The target is a DUF4376 domain-containing protein from Phenylobacterium deserti.

Target sequence: MPQPFEAFRRRKLAEVNAAYAEYLAKGFPTAPFEGEPEPETLQCRHDTDRTNWISLQIACFATRDAGLEGELIPAPGIRCTSNRMYRITYGDALARLWVLFDQANAAQANFWRLKDAVRDCPTRQALNDIDLSEGWP

Starting minibinder sequence: MSKKEKVKKALEEYAEKYGGFNIHEGVYLLIVYYVLGLNEEKAEEVGELALKKASKKSLGKISIKLQKIKNSESKEEKEKLLEEIKEEAEKSSS

The predicted pose of the binder on its target:
Amino acid sequence: MPQPFEAFRRRKLAEVNAAYAEYLAKGFPTAPFEGEPEPETLQCRHDTDRTNWISLQIACFATRDAGLEGELIPAPGIRCTSNRMYRITYGDALARLWVLFDQANAAQANFWRLKDAVRDCPTRQALNDIDLSEGWP
Amino acid sequence: MSKKEKVKKALEEYAEKYGGFNIHEGVYLLIVYYVLGLNEEKAEEVGELALKKASKKSLGKISIKLQKIKNSESKEEKEKLLEEIKEEAEKSSS
């Protein structure tokens, strides 16, 4: 059975996990798509979503190296949090992926920073002082 | 851990090394990842062929075909695309 302080630390860690999940659930802003005036966000909620984006990124680099970056991504294209799908070129996708991974990596770094801060806290007061809203990109 | 999960983990580790990583290795991992459930023996064969022999031009074409395999629900279509990937990888100096 955990000691009272360690139980409090574990609860705070669960709150860090929830804050990260909540941040990821909002999706990642991306430039407007041609012909669509509504803003879109890219869905990267979990490891499977991330793997799919990694897959597309590899294809973007391979097509660029081959001079094929002007080709359209095969139907249905890329999926947004709106559930709309967009067939864009590999070149356009690569530009969007730079922004996506920059923000996703920064969010993950903040997640780890918060987890480390919770793990390293020496007192309940120090745990209470950790601001879970700080540092998100 | 299943073979597909092991390859998925390898893709995530590949992404952590991103920023100078050999595209051949990335495409190899994708071939295995998407083809493993279709034909395990051929997944490794075609993946290694692409890694060892495919030109940059061929890797680009292979990557497009892999995106089509990812999006397909037809086993027949996936097998046709896989054969096209193998043929593309066999084109030396293309």

Every structure here is a prediction, and every statement about binding is inferred from those predictions rather than measured.

Trial 1 applies Y14->H/K61->H to the starting binder, and computed binding goes down sharply. Binder Y14, in helix 1, originally rests against target I58, while binder K61, in helix 4, only grazes target L68. The variant has no reliably predicted placement on the target. Histidine is smaller and more polar than tyrosine and may cover I58 less well, but the two substitutions cannot be judged separately.

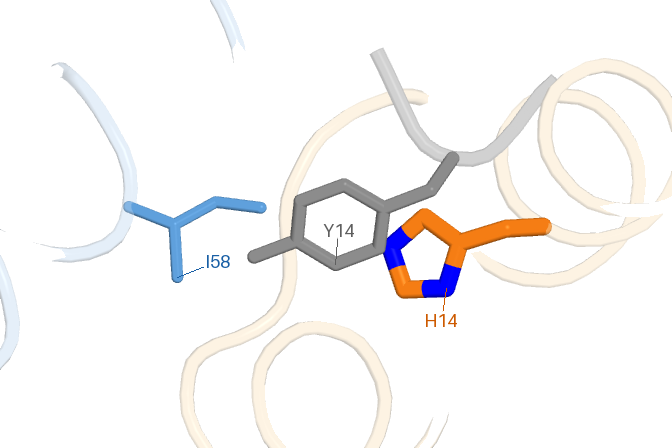
Y14->H near target I58, with the variant overlaid on the earlier pose, the old side chain in gray, the new one in orange and target residues in blue. Throughout, dashed lines are the polar contacts of just the one model drawn; the text goes by what most predictions agree on, which may be fewer bonds.

Trial 2 introduces K8->Q/L30->Y, which is predicted to be very harmful. In helix 1, binder K8 lies against target D47 and T51; glutamine adds a hydrogen bond to T51 but gives up D47 and the charge that complemented it. In helix 2, Y30 touches target S55 and I58 just as L30 does, yet the binder shifts position. Either the lost charge or the bulkier ring could be responsible.

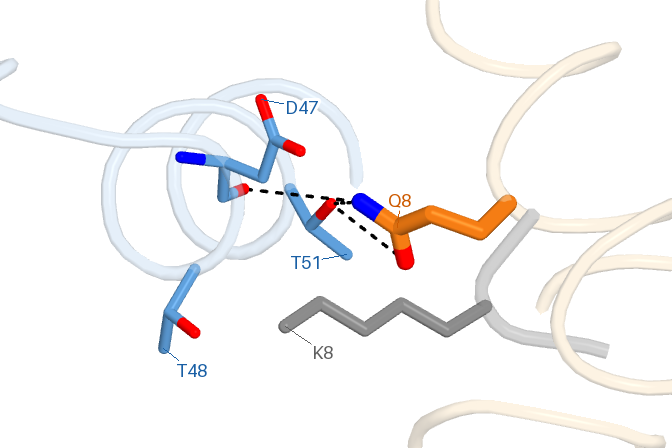
K8->Q beside target D47, T48 and T51.

With N71->L in trial 3, computed binding is essentially unchanged. Binder N71, in helix 4, hydrogen-bonds to the backbone of target A75. Leucine cannot make that bond and instead leans on P74 and P76 in the same target loop. Nonpolar contact with the proline rings seems to make up for the loss, but with no clear gain, N71 stays.

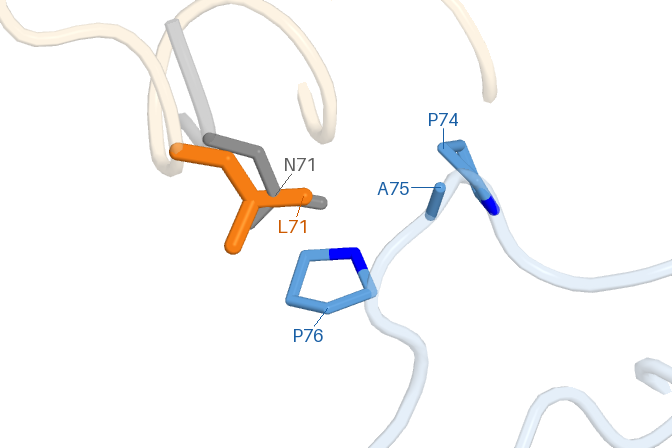
N71->L beside target P74, A75 and P76.

The K56->E/I64->L variant of trial 4 is predicted to bind much more weakly. Both positions are in binder helix 4, where K56 meets target D65 and I64 nestles against target T63, E71 and Y90. No dependable complex is predicted afterward. Glutamate would put a negative charge near D65, and leucine branches differently from isoleucine, so both are plausible causes.

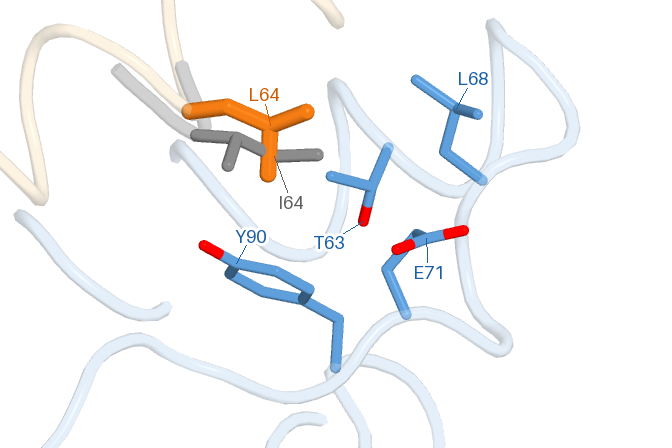
I64->L among target T63, L68, E71 and Y90.

Trial 5 pairs L11->M/L30->Y, and the combination is expected to hurt badly. Binder L11, in helix 1, lightly brushes target I54 and I58, and binder L30 sits against S55 and I58. The variant's position on the target is uncertain. Methionine keeps position 11 nonpolar, so suspicion falls on the tyrosine shared with trial 2, although neither trial tests it alone.

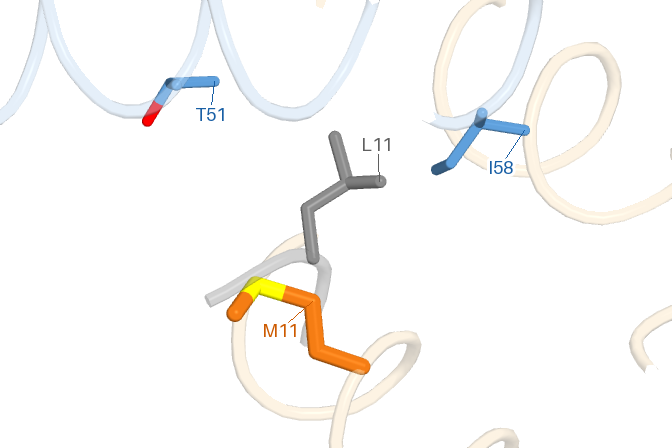
L11->M near target T51 and I58, with the variant overlaid on the earlier pose.

In trial 6, I64->V lowers computed binding. Valine keeps the binder's contact with target Y90 but no longer reaches T63 or E71. It has the same branching near the backbone as isoleucine and one carbon fewer, which suggests that this site needs the full reach of isoleucine as well as its nonpolar character.

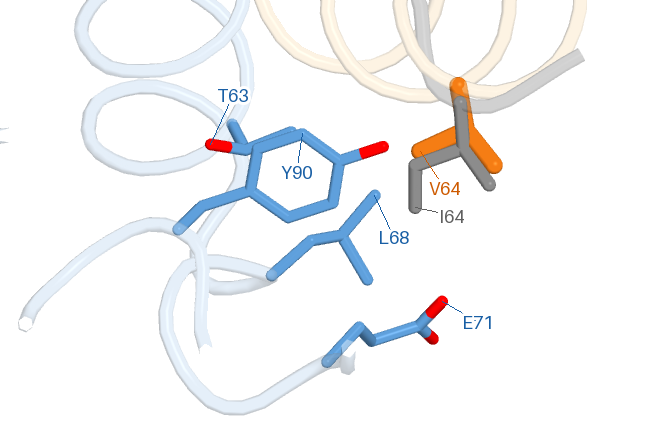
I64->V among target T63, L68, E71 and Y90.

Trial 7 changes neighbors in binder helix 2, G26->N/V27->I, and computed binding falls steeply. N26 presses on target I58, which glycine only skims, while I27 remains as marginal to target I58 and A62 as valine. Binder Y34 and K70 gain hydrogen bonds to target N52, and binder Q67 gains one to the backbone of S55, but binder I23 loses target F61. The extra bulk may pry the helix off this nonpolar patch, at a cost the new bonds do not repay.

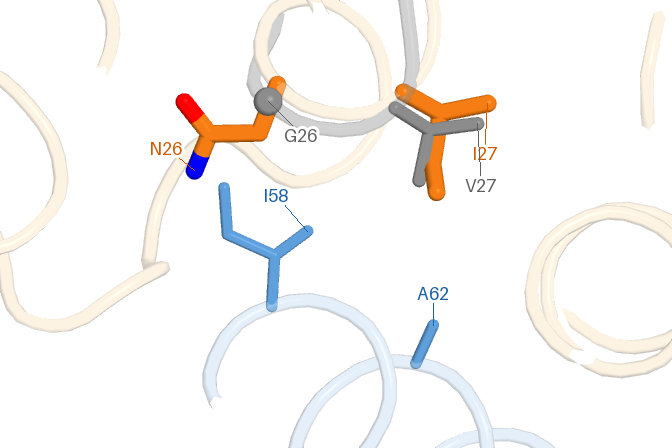
G26->N/V27->I beside target I58 and A62.

L11->K, in trial 8, is predicted to be strongly harmful. Lysine makes no lasting target contact where leucine brushes I54 and I58, and the binder moves. Binder Y14 loses target I58 and binder A15 loses I54. A new hydrogen bond from binder Y33 to target N52 and the separation of binder E12 from the like-charged target D47 do not compensate. Despite its light contact, L11 probably helps seat helix 1 on a surface unsuited to charge.

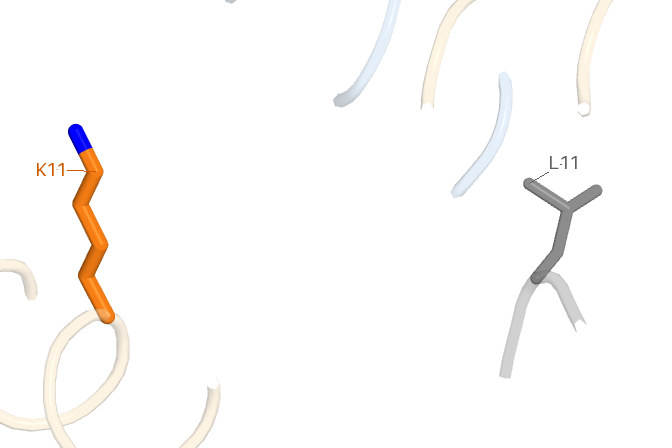
L11->K, with the old binder overlaid on the new pose and no target residue close enough to be drawn.

Trial 9 makes the substitution S63->W, and the design is predicted to bind far more weakly. Binder S63, in helix 4, fits against target A59, and with tryptophan the prediction settles on no convincing arrangement. Serine facing alanine implies that the two helices approach closely, probably leaving no room for a large double ring.

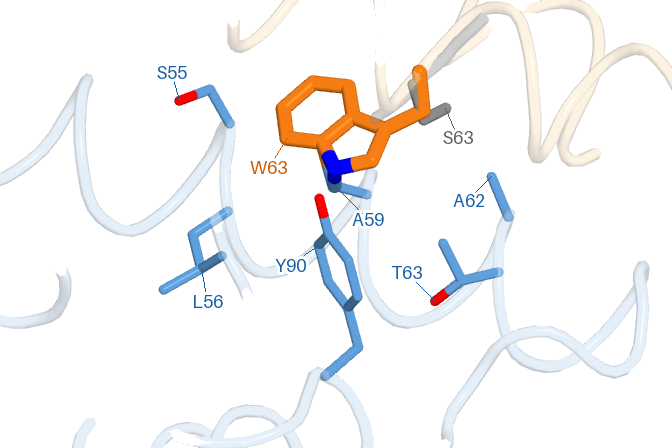
S63->W with target S55, L56, A59, A62, T63 and Y90.

For L30->Y/K68->R in trial 10, computed binding goes down a long way. The starting binder has L30 against target S55 and I58 and K68 against target P74, whereas the variant cannot be placed with confidence. Arginine preserves the charge at position 68. Tyrosine at 30 has now accompanied a large predicted loss with three different partners, making it the likelier cause, though still not an isolated one.

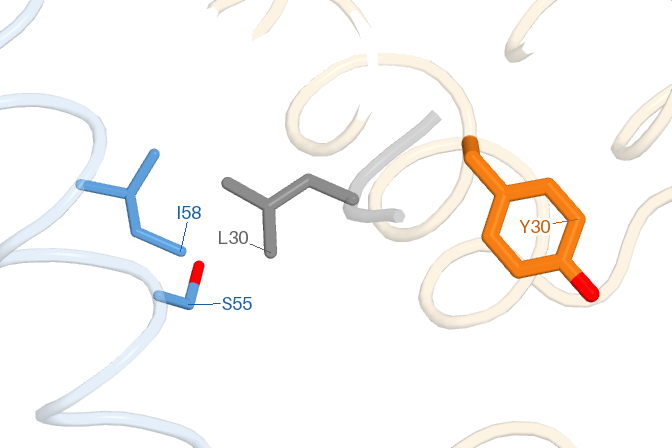
L30->Y near target S55 and I58, with the variant overlaid on the earlier pose.

Trial 11 tests Y34->P/I64->H, which is expected to hurt severely. Binder Y34, in helix 2, both touches and hydrogen-bonds to target S55, and binder I64 fills the site beside target T63 and Y90. The variant yields no trustworthy complex. Proline removes the hydroxyl and tends to break helices, while histidine brings a polar ring to a site held by a nonpolar side chain; either might suffice.

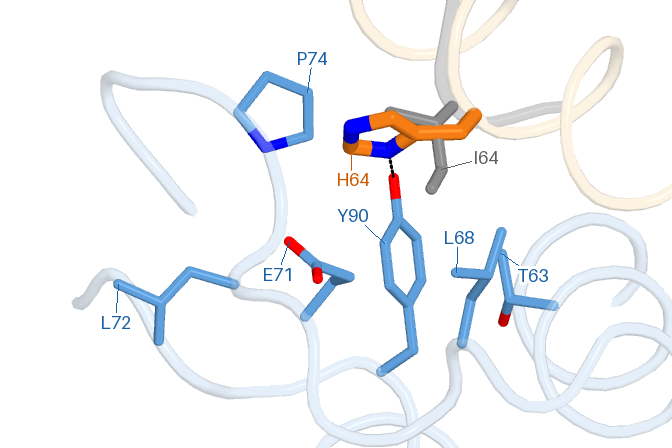
I64->H with target T63, L68, E71, L72, P74 and Y90.

Trial 12 reverses a charge in binder helix 1 with E16->R, and computed binding goes up. Neither glutamate nor arginine makes a persistent contact with the target here, so the contacts do not explain the gain. Longer-range electrostatics or an effect on the binder's own helix are possibilities. This variant becomes the best design so far, and R16 is carried forward.

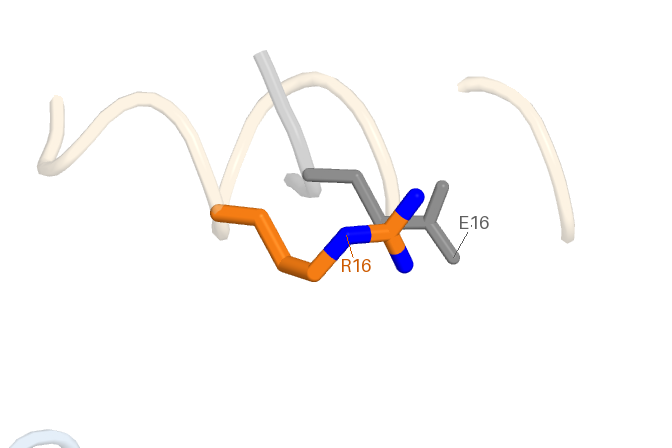
E16->R, with no target residue close enough to be drawn.

In trial 13, L11->E is predicted to be harmful relative to this new best design. Binder L11 now rests on target I54, but glutamate finds no stable partner and the binder shifts. Binder L30, Y33 and N71 pick up contacts with target A59, S55 and P74, respectively. Meanwhile binder A15 leaves I54, Y34 no longer lies against S55, and Q67 loses its hydrogen bond to S55. With both charges unfavorable, position 11 appears to need a nonpolar side chain.

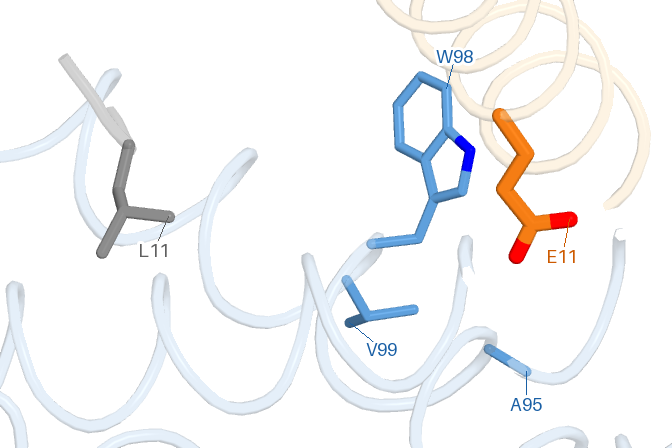
L11->E with target A95, W98 and V99, the old binder overlaid on the new pose.

The L30->K substitution in trial 14 sends computed binding sharply down. Binder L30 covers target S55 and I58, and the lysine variant has no well-defined position on the target. Burying a charge against I58 is likely to be costly. Together with the tyrosine variants, this suggests that the site prefers a nonpolar side chain of about leucine's size.

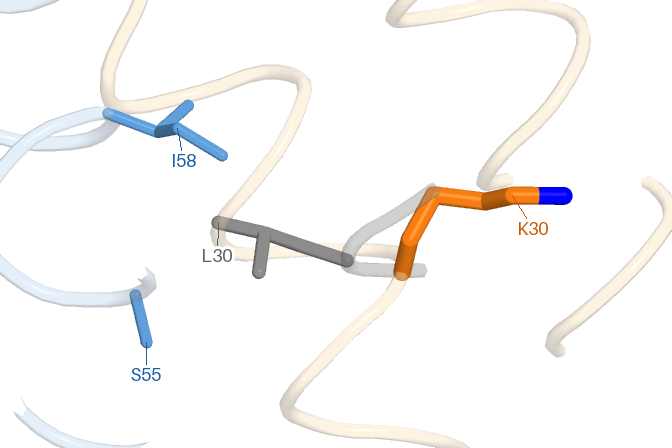
L30->K near target S55 and I58, with the variant overlaid on the earlier pose.

Trial 15 combines Y34->E/S93->A, and much weaker binding is predicted. Binder Y34 supplies a ring and a hydrogen bond at target S55, while binder S93, near the end of the chain, has no regular target contact. How the variant would dock is unclear. Losing the tyrosine is the more plausible cause, consistent with trial 11, but both trials include a second substitution.

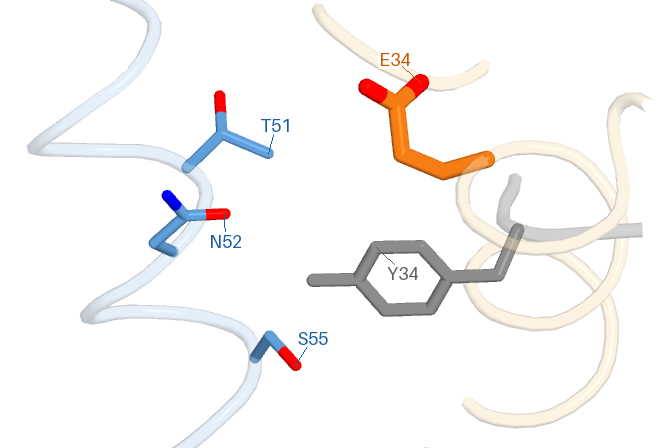
Y34->E near target T51, N52 and S55, with the variant overlaid on the earlier pose.

I64->P, in trial 16, is expected to hurt greatly. The binder's contacts from this position to target T63, E71 and Y90 disappear, and the binder sits differently. Proline has little reach and lacks the backbone hydrogen that a helix needs, so it probably both empties the site and distorts helix 4. No replacement tried at position 64, alone or paired, matches isoleucine in the predictions.

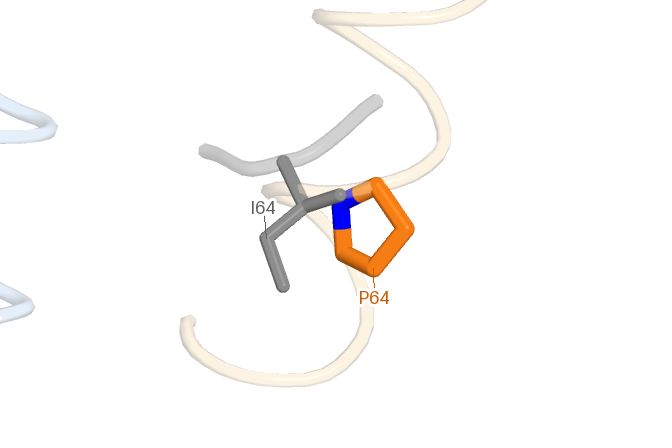
I64->P, with the old binder overlaid on the new pose and no target residue close enough to be drawn.

Trial 17 replaces lysines in binder helix 4 with K57->M/K61->E, and computed binding drops heavily. K57 only skims target A66, and K61 only skims target L68, yet the variant gives no reliable complex. Such faint contacts do not account for the result. One possibility is that making this helix less positive is unfavorable near target D65 and E71.

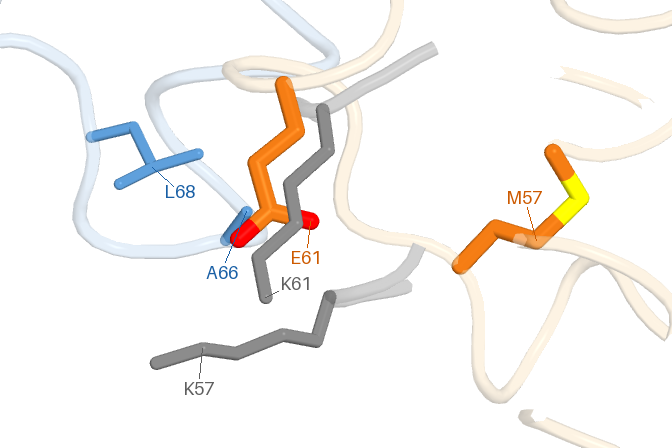
K57->M/K61->E near target A66 and L68, with the variant overlaid on the earlier pose.

The K57->L/L59->K variant in trial 18 is predicted to bind far more weakly. Binder K57 and L59 make only glancing contact with target A66 and A62, respectively, and the variant's placement is uncertain. Net charge is unchanged, so charge balance alone is not the explanation. Lysine at 59 might disturb the binder's own packing, or K57 might matter more than its contacts suggest.

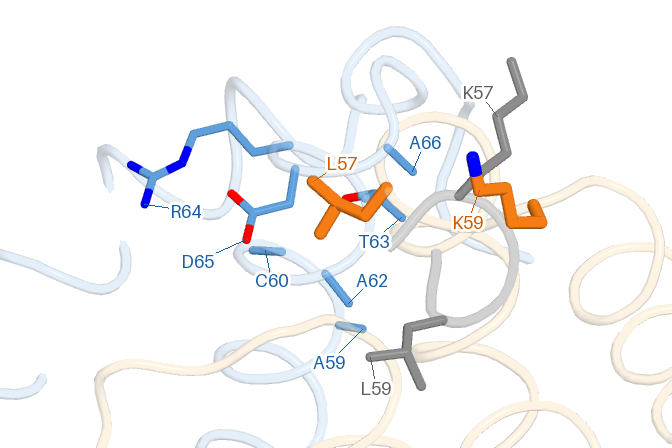
K57->L/L59->K with target A59, C60, A62, T63, R64, D65 and A66.

Trial 19 introduces A15->G/H24->K, which is predicted to be helpful. In binder helix 1, A15 touches target I54, whereas G15 forms a backbone hydrogen bond to target N105. Binder R16 now lies against target W112, and binder Y18 gains target F101. Position 24, in helix 2, has no consistent target contact with either side chain. Removing the methyl group may let the end of helix 1 settle closer to the target, although a contribution from K24 cannot be excluded. Both substitutions are kept.

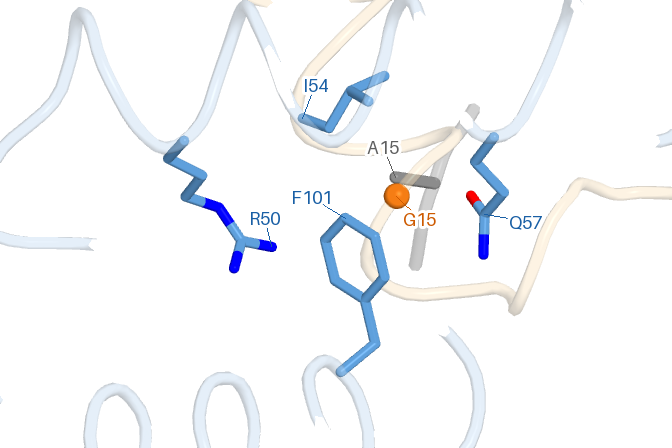
A15->G with target R50, I54, Q57 and F101.

The best design overall carries A15->G/E16->R/H24->K. It is predicted to bind much more tightly than the starting binder, with a confidently modelled interface.

Final sequence: MSKKEKVKKALEEYGRKYGGFNIKEGVYLLIVYYVLGLNEEKAEEVGELALKKASKKSLGKISIKLQKIKNSESKEEKEKLLEEIKEEAEKSSS

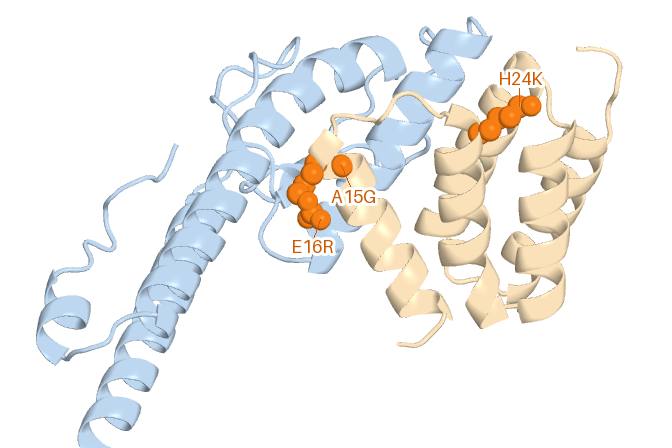
The final complex, with the target in pale blue, the binder in pale orange and the side chains that differ from the start as orange spheres.

For this target, the predictions favor nonpolar coverage of the helix bearing I54, I58, F61 and A62, supplied by binder L11, Y14, I23 and L30. The evidence is most direct for leucine at 11 and 30. Binder helix 4 does best with a small residue at 63 opposite target A59 and isoleucine at 64 against target T63 and Y90. Around target S55, the favored design keeps the ring of binder Y34 and the hydrogen bond from binder Q67, while position 71 accepts either asparagine or leucine against the target's proline loop. At the end of helix 1, it places the G15 backbone by target N105, R16 against W112, and Y18 against W98 and F101.

The predictions disfavor charge at binder positions 11 and 30, a bulky residue at 63, and a shorter side chain or proline at 64. Paired substitutions also argue, less firmly, against enlarging positions 26, 27 and 30, replacing Y34, or removing the lysines at 56, 57 and 61. Extra hydrogen bonds offer little predicted benefit when the nonpolar packing is lost in exchange.